Engineer: The target is a DUF4397 domain-containing protein: MQIKKLLPLLLMLFACGKEATIKPPPKAAYLMFYNGAPDFYNAKSMVLVNNQHAGQLAYNDNGRGLIGAYNSSLYQFTDTGDFRIAFSDSTIKAAKITEGIYHFADKKHYTIYLADSLGFYETMYTSDDVNPDPGMAKIRLLHLSPDAGAVSLLLDKSAVKGIQDLHFRGVTDYIPVSPDVKPAIRIMNGDNQLVRKSFPLEAGKCYTMILRGYNNTPDGDVNKTLNLSTIINF

The starting nanobody, numbered sequentially along its chain, is: EVQLVESGGRLVRTGGSLRLSCAASGSISRIDRMGWFRQAPGKEREVVALIYFDPDYTWHADFVKGRFTISRDNAKNTVYLQMNSLKPEDTAVYYCAARDSRTYYTYWGQGTQVTVSS

Computed backbone of the complex, before any changes:
Amino acid sequence: MQIKKLLPLLLMLFACGKEATIKPPPKAAYLMFYNGAPDFYNAKSMVLVNNQHAGQLAYNDNGRGLIGAYNSSLYQFTDTGDFRIAFSDSTIKAAKITEGIYHFADKKHYTIYLADSLGFYETMYTSDDVNPDPGMAKIRLLHLSPDAGAVSLLLDKSAVKGIQDLHFRGVTDYIPVSPDVKPAIRIMNGDNQLVRKSFPLEAGKCYTMILRGYNNTPDGDVNKTLNLSTIINF
Amino acid sequence: EVQLVESGGRLVRTGGSLRLSCAASGSISRIDRMGWFRQAPGKEREVVALIYFDPDYTWHADFVKGRFTISRDNAKNTVYLQMNSLKPEDTAVYYCAARDSRTYYTYWGQGTQVTVSS
Repeated sequence: MQIKKLLPLLLMLFACGKEATIKPPPKAAYLMFYNGAPDFYNAKSMVLVNNQHAGQLAYNDNGRGLIGAYNSSLYQFTDTGDFRIAFSDSTIKAAKITEGIYHFADKKHYTIYLADSLGFYETMYTSDDVNPDPGMAKIRLLHLSPDAGAVSLLLDKSAVKGIQDLHFRGVTDYIPVSPDVKPAIRIMNGDNQLVRKSFPLEAGKCYTMILRGYNNTPDGDVNKTLNLSTIINF
Repeated sequence: EVQLVESGGRLVRTGGSLRLSCAASGSISRIDRMGWFRQAPGKEREVVALIYFDPDYTWHADFVKGRFTISRDNAKNTVYLQMNSLKPEDTAVYYCAARDSRTYYTYWGQGTQVTVSS
């Protein structure tokens, strides 16, 4: 095994951060991982970067198991260039369940996702905005529900332009919205409300909201039911 | 290796019915589920219905529930999708998929075109 394949990730675990006192290398990309696969709710997926173990994720987990007040500190920096990103299931001993090859550019932030259609797995990624608007929140929607159909998003009964007609594995641009400590965030399919959530939208933050799980829940398993989660990109 | 061959896609009028078939052959002993996916122009492929082999369980997406029914014939290693009350929005290429239980590798068929006219 080539030691150099692991060294950038190990160094980045100690140097990652938007205001870190330890500077990243002059040429680096920044990666976050997210497990959007409901069928992993009772297991963990291993993440492999160029066939080297880089961590493990439970369902609805974004890398180091923390979601909340942390933002770009959840990114790990790595070399630029082409990388093979794979997910595996440790319960079936090192089998890669899906993989993709992605190009990571200098100074760019990315999230790589595990997507799931009832045990048929795929990867995808997004380029992430980490440049805040001091007076506004920035939000986008990522659609990881294989059966919810086309969706739109309402904030407190108002449709958010630019978050409409979104289909599975689609992602919107970031949309500036007014800060709100207690918004009603609704995911709609036509006139039908699929999910309603509230979480604070703070000025100076960039959010990826993730529609996840099954609209028609398999076996009535509530752990797989349609839901909305939030990643703070900044 | 597993080969999947879909058949039955054709042009049909709104309100009509159609049955798709997917014959599986090759090293099929480790296949633990099969399903139907569809891809309309300009959209990502989406799951329509799925059948698990053990336990025997079927699942249908809400947008086809009550209209489409997945079933299988174990003797023929064939999975079917019965499509009733077809709508223009059901127009797509329909793909059969099968999953290896050990590796989770997905085998795909070549697809069969379903077109629903007004």

Analyst: All structures and outcomes here are computed predictions, with no experimental test behind them.

Engineer: In the binder's CDR3, Tyr104 rests against target Ile92, Ile97 and Tyr121. What is the expected binding outcome of Tyr104→Asp?

Analyst: Likely impaired relative to the start, which remains the running best. No reliable pose emerges, but a short, negative side chain probably suits those hydrophobic neighbours poorly.

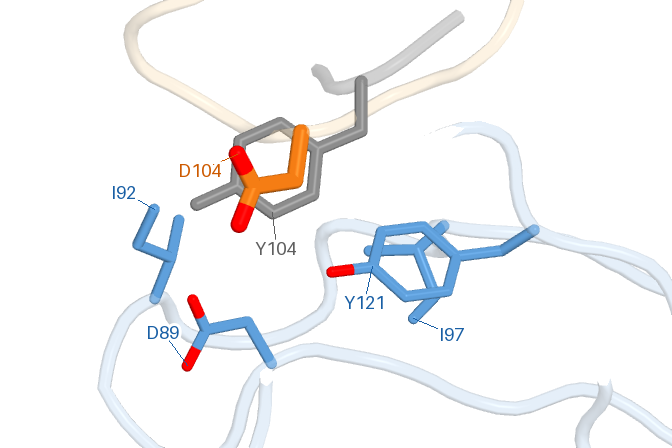
Tyr104→Asp, with the old side chain gray, the new one orange, and target Asp89, Ile92, Ile97 and Tyr121 blue. The close-ups each come from a single predicted structure, whose polar contacts are dashed; some don't hold up in repeat predictions, and the text doesn't count them.

Engineer: CDR1's Arg33 hydrogen-bonds to the target's Leu118 backbone and lies against its Phe120. Is the interaction likely to be reinforced by Arg33→Asn?

Analyst: No, likely greatly undermined. The mutant cannot be placed with confidence; asparagine may be too short to supply either contact.

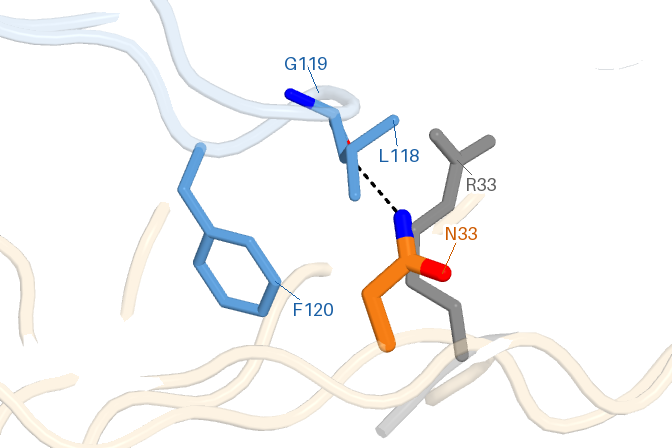
Arg33→Asn beside target Leu118, Gly119 and Phe120.

Engineer: In CDR2, Tyr57 contacts target Asp219 and hydrogen-bonds to its backbone. Trp59 touches target Leu118, Asp147, Pro218 and Asn216, bonding to the last one's backbone. Will Tyr57→Lys with Trp59→Asn let the binder engage more strongly?

Analyst: No, far less strongly, by prediction, and the pose is uncertain. Losing tryptophan's broad surface is a plausible cause, but the two edits cannot be separated.

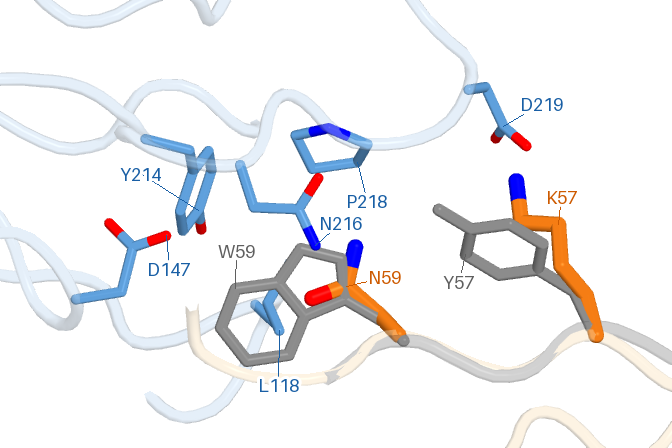
Tyr57→Lys and Trp59→Asn laid onto the earlier pose, near target Leu118, Asp147, Asn216, Pro218 and Asp219.

Engineer: Back at binder Tyr104, against target Ile92, Ile97 and Tyr121, is Tyr104→Arg predicted to improve on the running best?

Analyst: Yes, an improvement, and it carries forward. Arginine keeps target Ile97 and Tyr121, adds Phe40, forms a salt bridge with Asp89, and hydrogen-bonds to Tyr121 and the Asp39 backbone. Binder Arg99 loses its bond to the target's Gly119 backbone. Length and positive charge probably suit this site, consistent with aspartate's poor showing.

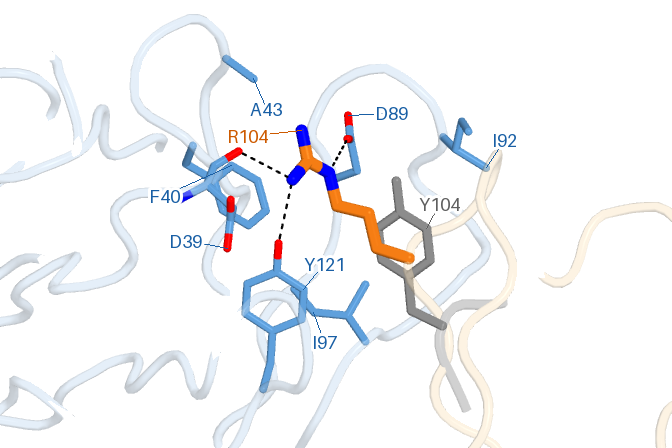
Tyr104→Arg among target Asp39, Phe40, Asp89, Ile97 and Tyr121.

Engineer: CDR2's Pro55 has no lasting target contact, and CDR3's Tyr105 grazes target Lys96. What is expected of Pro55→Thr with Tyr105→Arg?

Analyst: Binding is likely improved, and both edits stay. Thr55 still makes no stable contact, while Arg105 brushes target Lys96 and Ile97. Binder Thr103 now meets target Ile92, and binder Thr106 gains a backbone-to-backbone hydrogen bond with target Ile97. CDR3 may settle better, though neither edit can be credited alone.

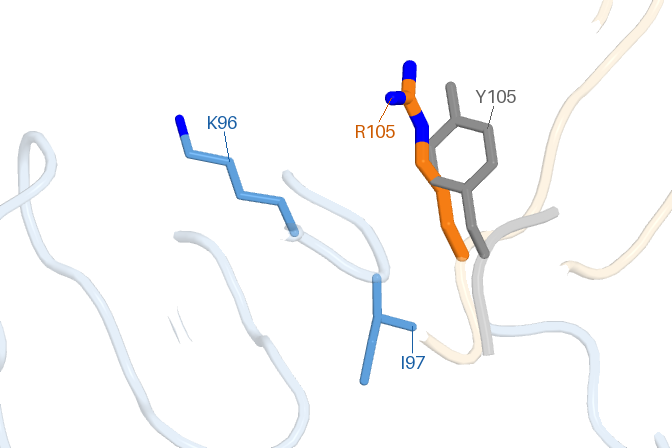
Tyr105→Arg beside target Lys96 and Ile97.

Engineer: CDR3's Arg99 lies against target Gly119 and Phe120. Is Arg99→Gln likely to reinforce the interaction?

Analyst: No, it likely undermines it severely. Glutamine keeps both contacts and even bonds to the Gly119 backbone. However, binder Thr106 loses its bonds to the target's Ile97 and Tyr121 backbones, and binder Trp108 leaves target Glu122. Those losses probably outweigh the local gain.

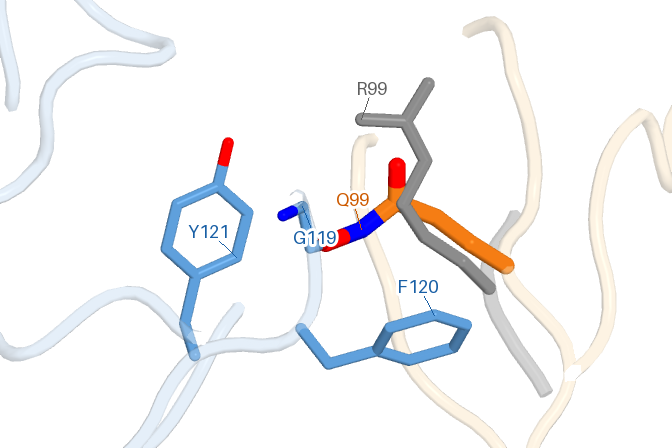
Arg99→Gln with target Gly119, Phe120 and Tyr121.

Engineer: Binder Tyr57 now rests on target Pro218, and CDR3's Thr103 on target Ile92 and Ala95. Will Tyr57→Leu with Thr103→Trp make the binder engage more strongly?

Analyst: No, it is predicted to engage less strongly. Leu57 has no persistent contact, Trp103 meets the same partners as threonine, and Thr106 loses its backbone bond with target Ile97. The bulky ring may shift CDR3, but either edit could contribute.

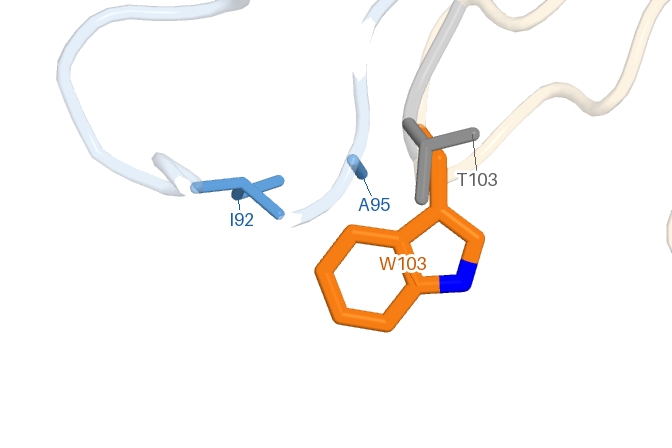
Thr103→Trp beside target Ile92 and Ala95.

Engineer: In CDR3, Ala98 grazes target Phe120, while Arg104 engages target Asp39, Phe40, Asp89, Ile97 and Tyr121. How should Ala98→Ile with Arg104→Ser affect binding?

Analyst: It is likely impaired relative to the running best. Ile98 still only grazes Phe120, and Ser104 just brushes Ile97 and Tyr121. Binder Thr103 leaves target Ile92, although Arg99 regains its bond to target Gly119, and Arg105 meets target Ile97 and forms a salt bridge with target Glu99. Losing Arg104's network is a plausible cause, though not isolated here.

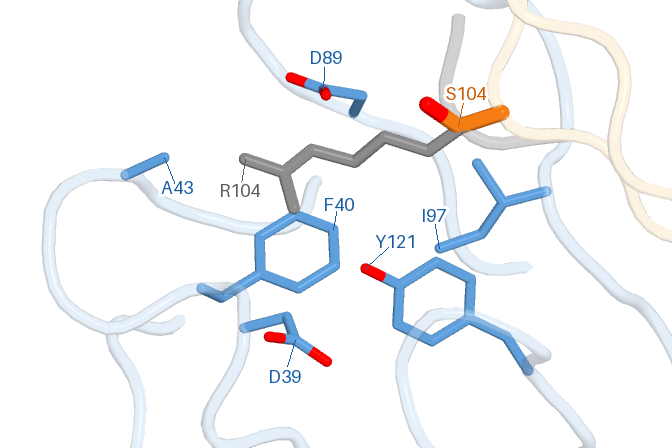
Arg104→Ser among target Asp39, Phe40, Asp89, Ile97 and Tyr121.

Engineer: CDR2's Leu50 sits against target Leu118 and Phe120. Is the Leu50→Val mutant predicted to be an improvement?

Analyst: Yes, and it becomes the running best. Valine touches the same two residues, so the contacts do not explain the gain. A smaller hydrophobic side chain may simply fit more comfortably.

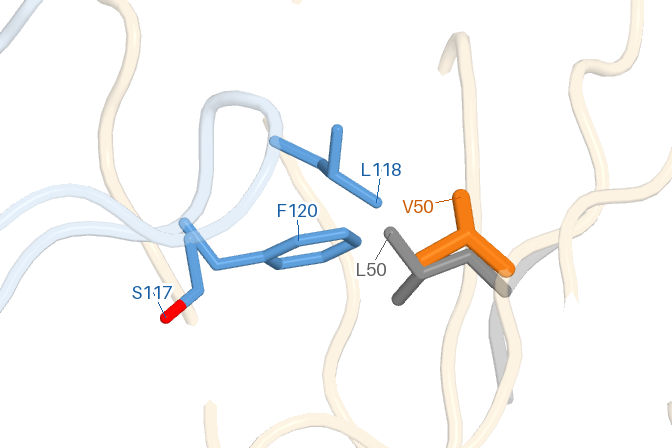
Leu50→Val with target Ser117, Leu118 and Phe120.

Engineer: Binder Arg33 holds the target's Leu118 backbone and Phe120, while CDR2's Tyr52 skims target Leu118 and Pro218. Is the interaction likely to be reinforced by Arg33→Trp with Tyr52→Phe?

Analyst: No, likely undermined by a wide margin, with no dependable pose. Tryptophan may be unable to reproduce arginine's hydrogen bond, though losing the Tyr52 hydroxyl could also matter.

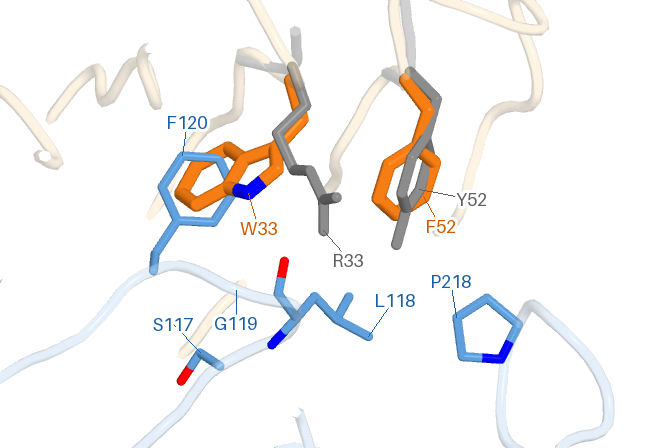
Arg33→Trp and Tyr52→Phe laid onto the earlier pose, near target Leu118, Phe120 and Pro218.

Engineer: CDR1's Gly35 lightly touches target Phe120. Will Gly35→Asp let the binder engage more strongly?

Analyst: No, engagement is expected to be far weaker. The mutant's placement is uncertain, but aspartate would presumably force bulk and an unpaired charge against the aromatic ring.

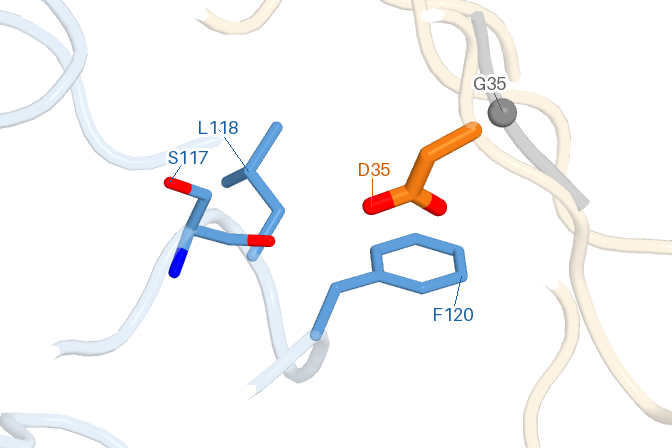
Gly35→Asp laid onto the earlier pose, near target Ser117, Leu118 and Phe120.

Engineer: Binder Arg104 bridges to target Asp89 and also contacts Asp39, Phe40, Ile97 and Tyr121. What is the expected outcome of Arg104→Pro?

Analyst: Binding is likely greatly impaired. Proline retains only Ile97, and binder Thr106 loses its bonds to the target's Ile97 and Tyr121 backbones. Besides removing the charge, proline probably distorts the loop.

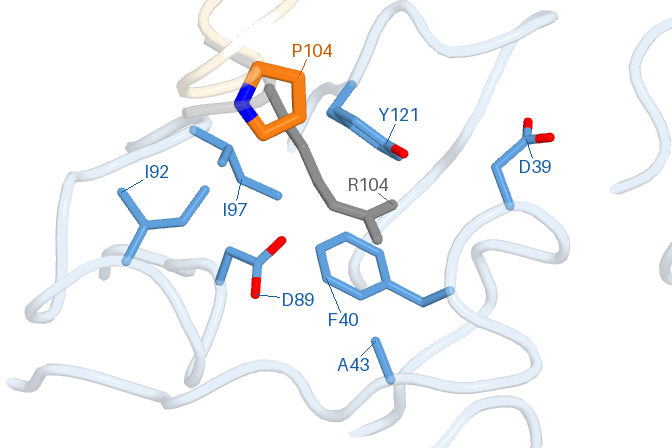
Arg104→Pro among target Asp39, Phe40, Asp89, Ile97 and Tyr121.

Engineer: Binder Gly35 skims target Phe120, and binder Arg99 lies on target Gly119 and Phe120. Is Gly35→Val with Arg99→Gln likely to reinforce the interaction?

Analyst: No, it is likely much weakened, and no trustworthy pose results. Arg99→Gln is already very costly alone, so valine's share is unknown, though it may crowd Phe120.

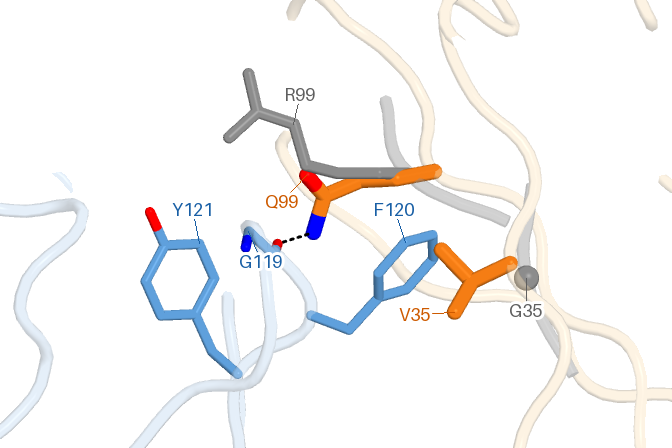
Gly35→Val and Arg99→Gln with target Gly119, Phe120 and Tyr121.

Engineer: In the running best, Tyr57 only brushes target Pro218. Will Tyr57→Leu alone let the binder engage more strongly?

Analyst: No, about as strongly, by prediction, so tyrosine stays. Leucine makes no lasting contact, and there is apparently little to lose. This points to Thr103→Trp as the costly edit in the earlier pair, although that mutant also differs at position 50.

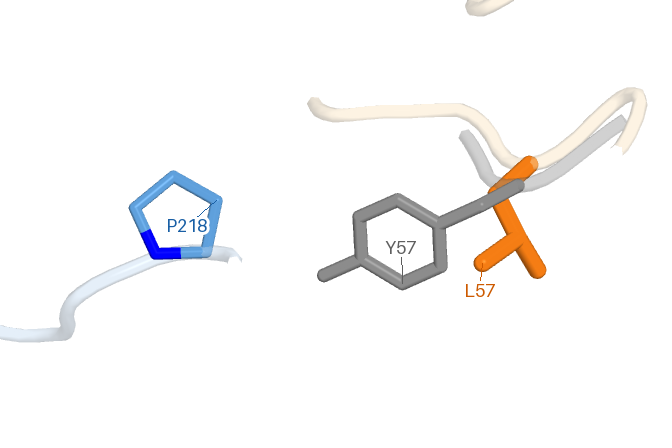
Tyr57→Leu beside target Pro218.

Engineer: CDR3's Ala97 sits against target Phe120. Is Ala97→Phe predicted to improve on the running best?

Analyst: No, a large step backward. Phe97 still meets target Phe120, binder Trp108 joins it, and binder Arg33 gains a salt bridge with target Asp39. But Arg33 and Val50 lose Phe120, and binder Glu44 loses its packing against target Arg169. The added ring probably displaces Phe120 from its snug seat.

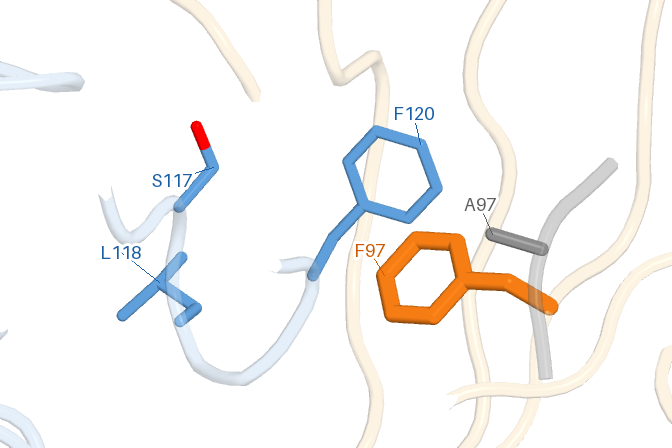
Ala97→Phe with target Ser117, Leu118 and Phe120.

Engineer: Binder Arg33 still bonds to the target's Leu118 backbone and leans on its Phe120. What binding outcome is expected for Arg33→Ser?

Analyst: Likely impaired, so arginine stays. Serine loses the hydrogen bond and hardly reaches Phe120, again suggesting that this position needs arginine's long reach and donor groups.

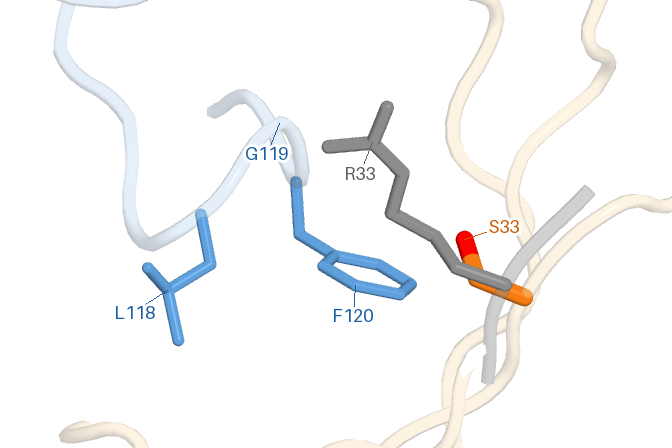
Arg33→Ser beside target Leu118, Gly119 and Phe120.

Engineer: Which design ranks highest overall?

Analyst: The one carrying Leu50→Val, Pro55→Thr, Tyr104→Arg and Tyr105→Arg. It is predicted to be far better than the start, with a confidently modelled interface. Its sequence is: EVQLVESGGRLVRTGGSLRLSCAASGSISRIDRMGWFRQAPGKEREVVAVIYFDTDYTWHADFVKGRFTISRDNAKNTVYLQMNSLKPEDTAVYYCAARDSRTRRTYWGQGTQVTVSS

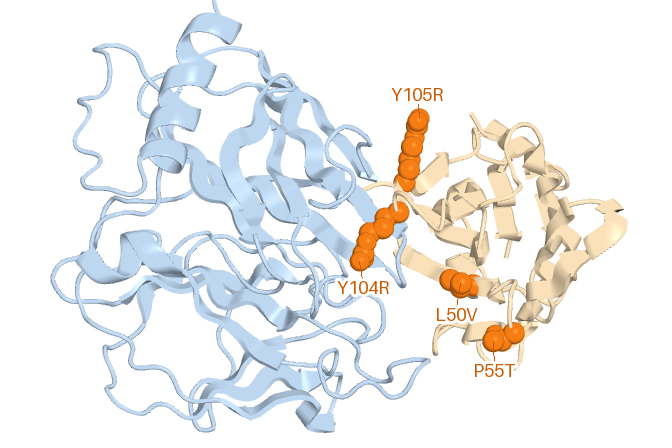
The whole final complex, with the target pale blue, the binder pale orange, and side chains differing from the start as orange spheres.

Engineer: What does this target want from a binder?

Analyst: The predictions favor a close fit around target Phe120, supplied by binder Arg33, Phe37, Val50, Ala97, Arg99 and Thr106. That means long arginines at 33 and 99, a compact hydrophobic residue at 50, and minimal bulk at Gly35 and Ala97. Binder Trp59 covers target Leu118 and Asp147 and seems worth keeping, while framework Glu44 and Arg45 pair with target Arg169 and Glu122.

They also favor a long, positive side chain at binder position 104 to reach target Asp89, and a CDR3 shape that lets Thr106 bond to the target's Ile97 and Tyr121 backbones. Binder position 57 tolerates leucine. The predictions argue against crowding or negative charge beside Phe120, aspartate or proline at 104, and edits that gain one contact while loosening several others.